The target is bovine NFATC1 (nuclear factor of activated T-cells, cytoplasmic 1), a transcription factor. Its site is a patch of strands and flanking loops, approached here by an antibody Fv.

Target sequence: PSLPALDWQLPSHSGPYELRIEVQPKSHHRAHYETEGSRGAVKASAGGHPSVQLHGYVESEPLTLQLFIGTADDRLLRPHAFYQVHRITGKTVSTASHEAVVCSTKVLEIPLLPENNMRATIDCAGILKLRNSDIELRKGETDIGRKNTRVRLVFRVHIPQPNGRTLSLQVASNPIECSQRSA

Starting design: VH: QVQLQESGPGLVKPSETLSLTCTVSGGSISSYYVHWVRQAPGKGLEWLGVIYYSGSTDYNTPFTSRLTISVDTSKNQFSLKLSSVTAADTAVYYCARGGYRYDWSGYFDYWGQGTLVTVSS VL: EIVLTQSPDFQSVTPKEKVTITCRASQSIGSSIHWYQQKPDQSPKLLIKYASQSFSGIPSRFSGSGSGTDFTLTINSLEAEDAATYYCHQSSSLPYTFGQGTKLEIK

Predicted structure:
């Protein structure tokens, strides 16, 4: 019954199912500190917002898409030590979402609906930069947050199987540069 | 059997805060998404907002500055507060379940019986 | 915001007749539409979810159809207890919205 840890490596494709990012985020998103105003939701290069679709799912029950901020430059994909996802609300957002915390990592939960072909538009996600005093380092990590400014959006879905087990898929976006000083 | 019941003062003065609770029996609310819907006398249904199991909320646009929806899991209750009320806020107020964690059902399967709140001097 | 427009606003009907109520969305909502019945002084009661799926315990005379922008609730053999106001409701995007309602009365 327990779901895979966020640093477990998961495939994007298994059996009939594939979790795919249909519209990638822009390569740059200016993150904000908690003490600043929000910089808004992550956008796509051609306008609009990223989108994610689960292919091969033919059941009628909605599923939950998880989103967290992951590393871009590490050998293994894992939750980013210096950035967290931030929930965006307001009149410009049409996609429902809510926040959860998994082992100190903020995760957005977003519906994947059969009536929308299991496709979600990610208009509800921004990126928060943690202050150095708030950073919880994992074993083997160093505190070089000023230079570790690239992230990826990491999406997961957990698909119940007839046998009672759960099939878990993960896909990560193209890297996003979050530094404000980059020119 | 899950049941929802609204309660609160039936009369509220203009400019004051309307405050209601939704008490749930027959189930644990720890995973519920609860919506608030109102209906002015002789009028249709108006969605006000939702609170998710996590405490996150979404509000209908006209209410974002005046509406607060909250949950108290120790009392198995949801609450609605609407500030700065006017006569236009006179309505029957309903709470309804519209999904739960990992079930993004958008339909409202359980409704409270509703409570009339009149805004009058 | 997605506007739902029901038709008709009001209909006086005879028992045993077939009744059709329509709901049109201002933009495509797939099948994310739900139908409720509200009798006088009562809470709404869910009849049909996701355009065509009957909710548990709902009489088979109630059915729904449609996809995209045009949706229909059908009562195939009206009974006296079906006198009520009927609402469609979309859950495709925030904010959720309802149609203005269709009141059915028995002749």
């Amino acid at each position: 019954p327990s779901l895979p840890a966020l640093d477990w490596q998961l495939p994007s494709h298994s059996g009939p199912y594939e979790l795919r990012i249909e519209v990638q985020p822009k390569s740059h998103h200016r993150a904000h500190y908690e003490t600043e105003g929000s910089r808004g939701a992550v956008k796509a290069s051609a306008g609009g917002h990223p989108s994610v679709q689960l292919h091969g799912y033919v059941e009628s029950e909605p599923l939950t898409l998880q989103l967290f901020i992951g590393t871009a430059d590490d050998r293994l994909l894992r939750p980013h030590a210096f950035y967290q996802v931030h929930r965006i609300t307001g009149k410009t957002v049409s996609t429902a979402s809510h926040e959860a915390v998994v082992c100190s990592t903020k995760v957005l939960e977003i519906p994947l609906l059969p009536e929308n072909n299991m496709r979600a538009t990610i208009d509800c996600a921004g990126i928060l930069k943690l202050r150095n005093s708030d950073i919880e380092l994992r074993k083997g990590e160093t505190d070089i947050g000023r230079k570790n400014t690239r992230v990826r959006l990491v999406f997961r879905v957990h698909i119940p199987q007839p046998n009672g087990r759960t099939l878990s898929l993960q896909v990560a976006s193209n890297p996003i540069e979050c530094s404000q000083r980059s020119a | 059997q899950v049941q929802l019941q609204e309660s609160g003062p039936g009369l509220v003065k203009p400019s004051e805060t309307l405050s209601l609770t939704c008490t749930v029996s027959g189930g644990s609310i720890s995973s519920y998404y609860v919506h608030w819907v109102r209906q002015a006398p002789g009028k249709g249904l108006e969605w006000l907002g939702v609170i998710y199991y996590s405490g996150s909320t979404d509000y209908n646009t006209p209410f974002t500055s005046r509406l607060t929806i909250s949950v108290d899991t120790s009392k198995n209750q949801f609450s609605l507060k609407l500030s700065s009320v006017t006569a236009a806020d006179t309505a029957v107020y309903y709470c309804a379940r519209g999904g739960y964690r990992y079930d993004w059902s958008g339909y409202f399967d359980y409704w409270g019986q509703g409570t009339l709140v009149t805004v009058s001097s | 915001e997605i506007v739902l427009t029901q038709s008709p606003d009001f209909q006086s009907v005879t028992p045993k007749e077939k009744v059709t109520i329509t709901c049109r969305a201002s933009q495509s909502i797939g099948s994310s539409i739900h139908w409720y019945q509200q009798k006088p002084d009562q809470s709404p009661k869910l009849l049909i979810k996701y355009a065509s799926q009957s909710f548990s315990g709902i009489p088979s005379r109630f059915s729904g159809s449609g996809s995209g922008t045009d949706f229909t609730l059908t009562i195939n053999s009206l009974e006296a207890e079906d006198a009520a106001t009927y609402y469609c409701h979309q859950s495709s995007s925030l904010p959720y919205t309802f149609g203005q309602g269709t009141k059915l009365e028995i002749k």

All structures and binding effects described here are inferred by computation, not observed in experiments. Residues are numbered sequentially along each chain.

At the start, heavy-chain Y33, Y52, Y53, S54, S56 and W104 surround target H98. Heavy-chain D58 and R101 form salt bridges with target R87 and E109, respectively, while light-chain S32 and Y50 meet target E115.

What does light-chain S32N do?

Prediction: The modelled interface deteriorates sharply, so the starting design remains the current lead. The serine hydrogen-bonds to target E115, whereas with asparagine the antibody cannot be placed reliably. That leaves no trustworthy new contacts to explain so large an effect.

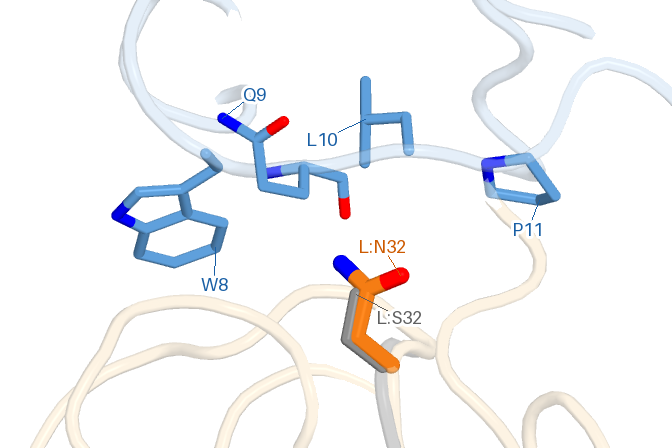
Light-chain S32N, with the old binder overlaid on the new pose, shows the old side chain in gray, the new in orange, and target W8, Q9, L10 and P11 in blue. Here and below, any dashes link polar atoms that lie close in one sampled model; the text follows the consensus of the predictions, so the two can differ.

How does heavy-chain S54R + light-chain S92Y fare?

Prediction: It far outperforms the start in silico and becomes the current lead. Heavy-chain R54 trades serine's hydrogen bond to the target E99 backbone for packing against A100 and a salt bridge with E109. Heavy-chain Y102 also engages that glutamate, as Y53 and R101 lose their bonds to it. Light-chain Y92 only grazes target N116. Arginine's reach and charge may help, but neither edit is tested alone.

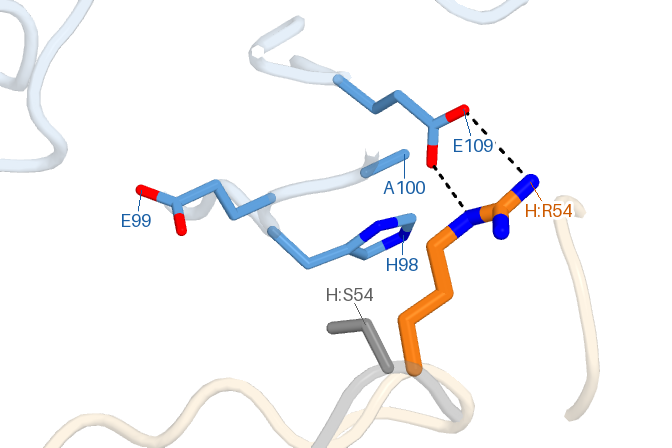
Heavy-chain S54R is shown with target H98, E99, A100 and E109.

What follows from heavy-chain R54K+D103M + light-chain S32G+Y50R+S93N?

Prediction: The modelled interface holds level, and the current lead stays. Heavy-chain K54 keeps target H98 but loses arginine's bridge to E109. Light-chain R50 adds a bridge to target E115, and heavy-chain M103 and light-chain N93 settle against target E61 and S94. Gains and losses may cancel.

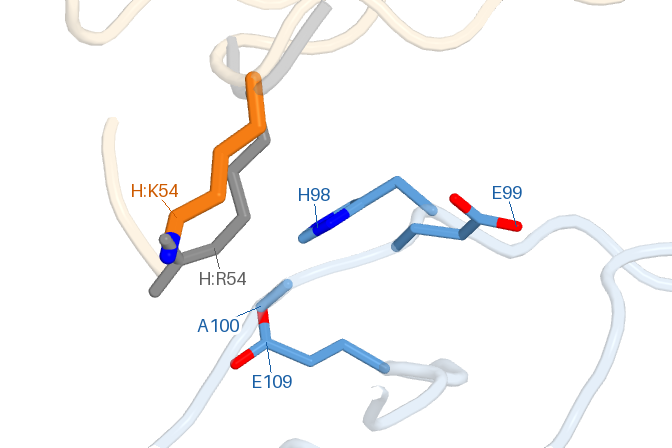
Heavy-chain R54K appears beside target H98, E99, A100 and E109.

What about heavy-chain D58S+Y102R+W104M + light-chain Y92L?

Prediction: This design badly underperforms in silico and is dropped. No dependable pose emerges. The edits remove the acid paired with target R87 and the aromatic rings lying against T64, H98 and E109, and any of these losses could be responsible.

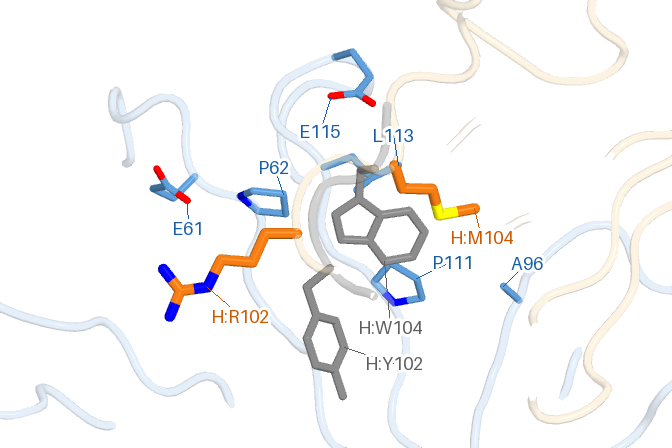
Heavy-chain W104M+Y102R is shown near target P62, A96, P111 and L113, with the old binder overlaid on the new pose.

How does heavy-chain S56D+S105R + light-chain S32N+Q53K+Y96W compare?

Prediction: The modelled interface improves, and all these edits carry forward. Heavy-chain D56 keeps serine's contacts while placing a negative charge by target R87. Light-chain K53 bridges to target E115, where glutamine had no lasting contact. Heavy-chain R101 takes the target E109 bridge back from R54. Better charge matching is a plausible cause, though no edit is isolated. Heavy-chain R105 and light-chain W96 make no stable contact, and light-chain N32 is tolerated in this company.

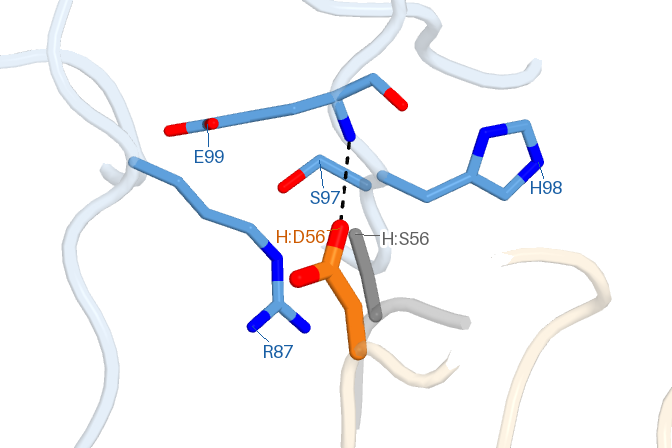
Heavy-chain S56D is drawn with target R87, S97, H98 and E99.

What happens with heavy-chain R54S + light-chain K53Q+S93T?

Prediction: The modelled interface deteriorates greatly, leaving the current lead in place. Heavy-chain position 54 loses its hydrogen bond to the target E99 backbone, and light-chain position 53 loses its bridge to target E115. New packing of light-chain T93 against target S94 apparently cannot compensate.

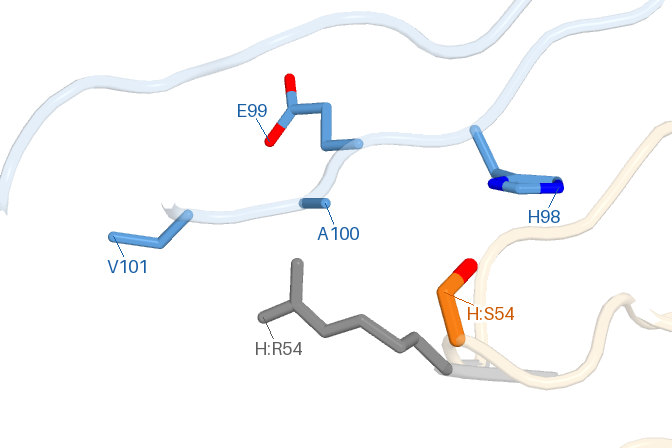
Heavy-chain R54S is shown with target H98, E99, A100 and V101.

What does heavy-chain R101V+W104T bring?

Prediction: It underperforms by a wide margin in silico and is discarded. Valine cannot form arginine's salt bridge with target E109, and threonine is much smaller than the tryptophan spanning target H98, I110 and P111. The pose becomes uncertain, as in the earlier design replacing heavy-chain W104, which suggests that this ring is an anchor.

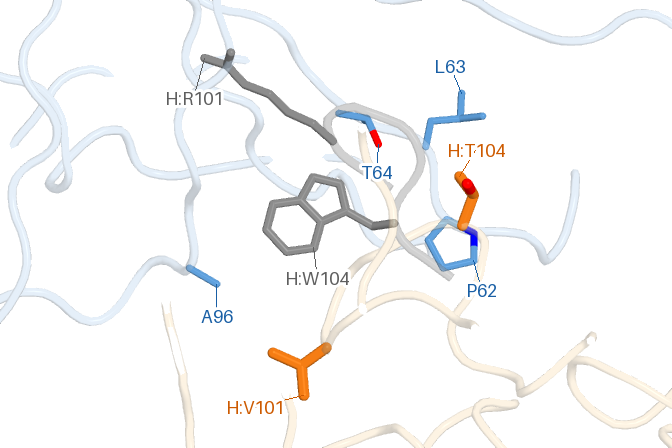
Heavy-chain W104T+R101V is shown near target P62, L63, T64 and A96, with the old binder overlaid on the new pose.

Where does heavy-chain R54S + light-chain K53R+S91Y land?

Prediction: It roughly matches the current lead in silico and is not adopted. The bond to target E99 and the bridge to E115 disappear again, but light-chain N32 and W96 gain packing against target E115 and A96, and light-chain Y91 brushes target L113. These contacts, or the retained positive charge, may cushion the losses.

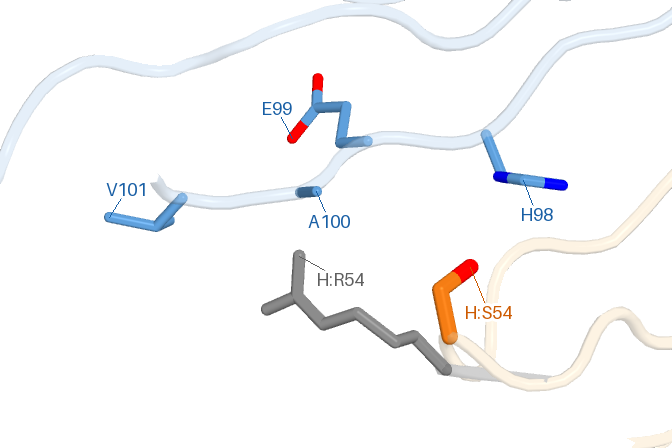
Target H98, E99, A100 and V101 are drawn around heavy-chain R54S.

And heavy-chain R54S + light-chain G30Y?

Prediction: The modelled interface improves slightly, making this the current lead. Heavy-chain S54 gives up the bond to target E99, while light-chain Y30 just reaches target E115, which glycine did not. These contacts do not explain the gain, but the arginine appears dispensable here.

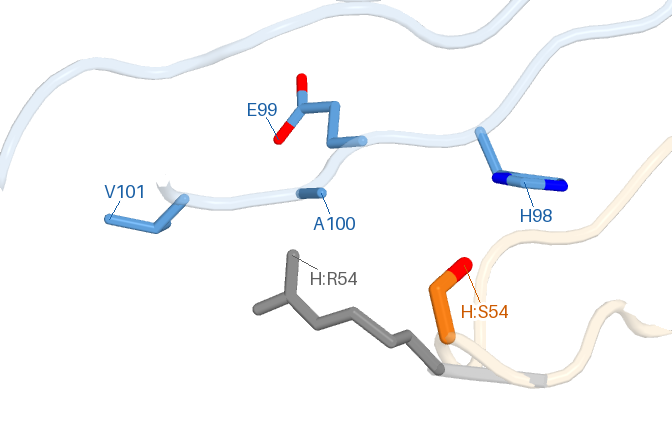
Heavy-chain R54S appears beside target H98, E99, A100 and V101.

What comes of heavy-chain T61D+Y102T + light-chain Y30G?

Prediction: The design underperforms in silico and is set aside. Heavy-chain D61 rests against target K91 as threonine did, forming no salt bridge, and the tyrosines surrender only faint contacts. The cost may be indirect, since heavy-chain Y33 and R101 and light-chain N32 lose interactions with target H98, E109 and E115, respectively.

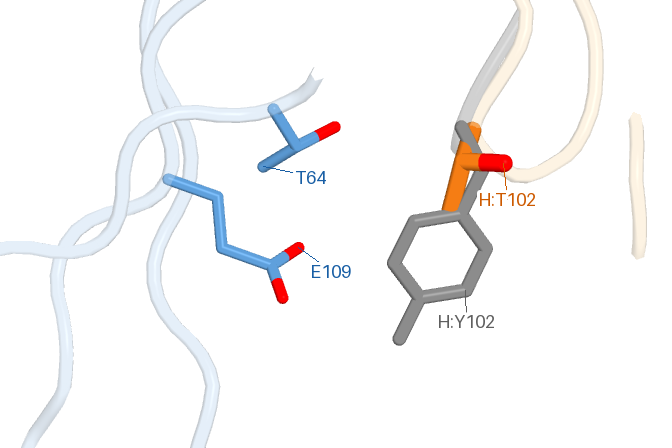
Heavy-chain Y102T is shown with target T64 and E109.

How does heavy-chain Y102H + light-chain Y30G perform?

Prediction: The modelled interface is about as good as before, so the current lead stands. Histidine turns a glancing contact with target T64 into a hydrogen bond, perhaps offsetting the bond that light-chain N32 loses to the target E115 backbone. Light-chain Y30 seems inessential.

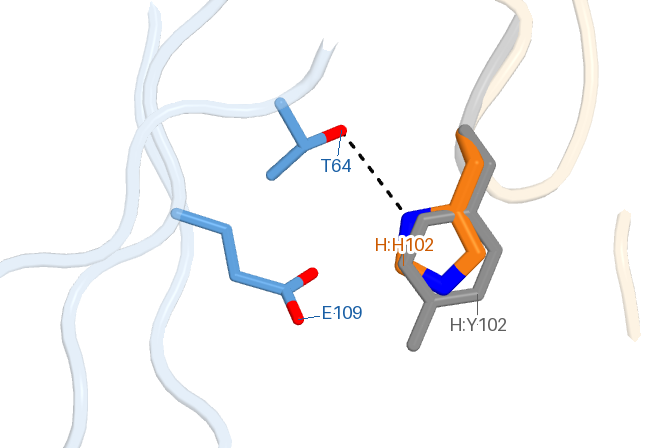
Heavy-chain Y102H is drawn with target T64 and E109.

What is the effect of heavy-chain T61Y + light-chain Y30G+S91Y?

Prediction: The modelled interface deteriorates slightly, and the edits are not kept. Heavy-chain Y61, in the framework, adds a hydrogen bond to the target K91 backbone, and light-chain Y91 engages target L113 and E115. Losses elsewhere may outweigh these, including heavy-chain Y33 packing against target H98 and the bridge from heavy-chain R101 to target E109.

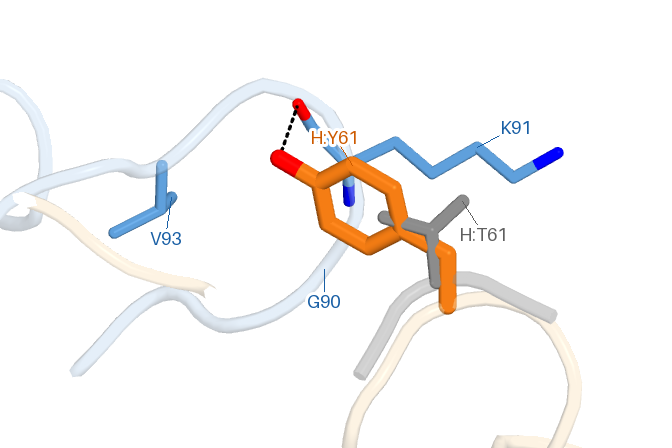
Heavy-chain T61Y appears with target G90, K91 and V93.

What does heavy-chain Y102K do alone?

Prediction: It about ties in silico, and the current lead is retained. Lysine forms a salt bridge with target E109, which tyrosine only skimmed, but heavy-chain R101 loses its own. One cation appears simply to replace another.

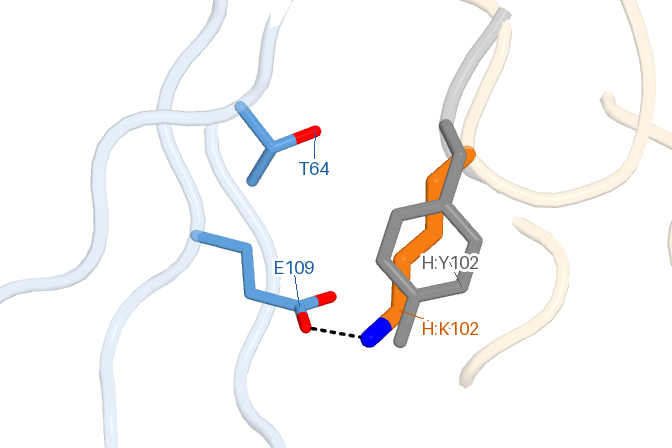
Heavy-chain Y102K is shown beside target T64 and E109.

How does heavy-chain V34W+G106M + light-chain S91Y turn out?

Prediction: It outperforms the current lead in silico and replaces it. Where serine made no lasting contact, light-chain Y91 lays its ring against target L113 and E115 and hydrogen-bonds to the latter. Heavy-chain Y102 gains packing against target H98 and E109, although heavy-chain R101 loses its bridge. Since earlier designs containing S91Y bring no gain, heavy-chain W34 and M106 may help by shaping the loops, despite making no stable target contact.

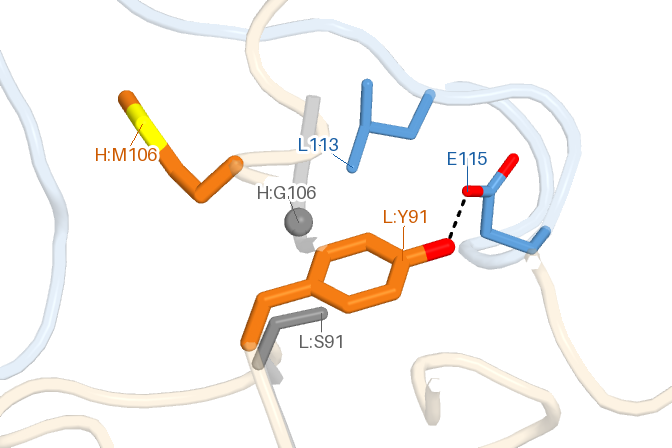
Light-chain S91Y + heavy-chain G106M is drawn with target L113 and E115.

What changes with heavy-chain D56Q + light-chain S93L?

Prediction: The design comes out about even in silico and is not adopted. Heavy-chain Q56 preserves aspartate's contacts with target R87, H98 and the E99 backbone, suggesting that negative charge is optional there. Light-chain L93 sits more closely against target S94 than serine did, without evident benefit.

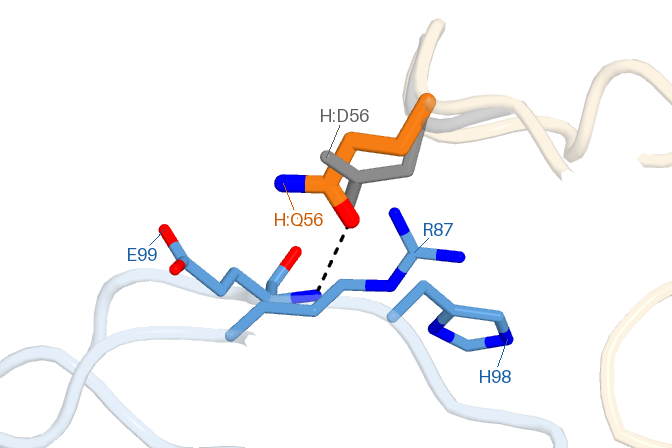
Heavy-chain D56Q is shown with target R87, H98 and E99.

The best design overall carries heavy-chain V34W+S56D+S105R+G106M + light-chain G30Y+S32N+Q53K+S91Y+S92Y+Y96W. It far outperforms the start in silico, and its interface is predicted with confidence.

Final design: VH: QVQLQESGPGLVKPSETLSLTCTVSGGSISSYYWHWVRQAPGKGLEWLGVIYYSGDTDYNTPFTSRLTISVDTSKNQFSLKLSSVTAADTAVYYCARGGYRYDWRMYFDYWGQGTLVTVSS VL: EIVLTQSPDFQSVTPKEKVTITCRASQSIYSNIHWYQQKPDQSPKLLIKYASKSFSGIPSRFSGSGSGTDFTLTINSLEAEDAATYYCHQYYSLPWTFGQGTKLEIK

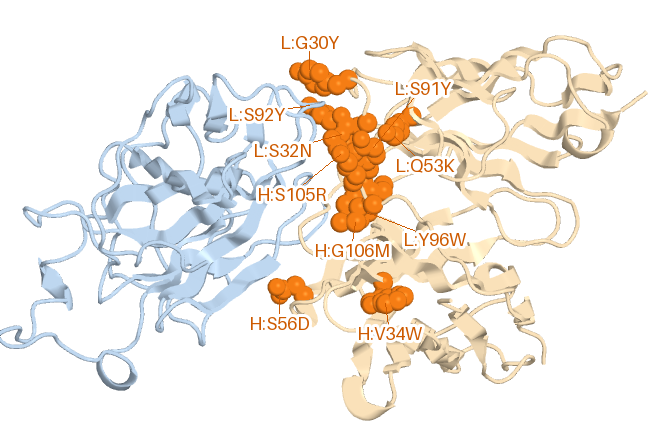
The final complex shows the target in pale blue and the binder in pale orange, with side chains that differ from the start as orange spheres.

Against this target, the predictions favor aromatic side chains around target H98, supplied by heavy-chain Y33, Y52, Y53, Y102 and the broadly contacting W104. Charged neighbors call for complementary partners: acidic heavy-chain D58 for target R87, and hydrogen-bond donors or a cation for target E109. In the best design, target E115 pairs with heavy-chain R105 and light-chain Y91, light-chain N32 and Y92 meet target N116, and hydrophobic light-chain L94 and W96 cover target A96.

Heavy-chain positions 54, 56 and 102 accept several side chains, depending on context. The predictions argue against shrinking heavy-chain W104 or removing the D58 charge, though neither is tested alone, and against making light-chain S32N by itself in the starting design. They also caution against adding a contact that merely displaces another.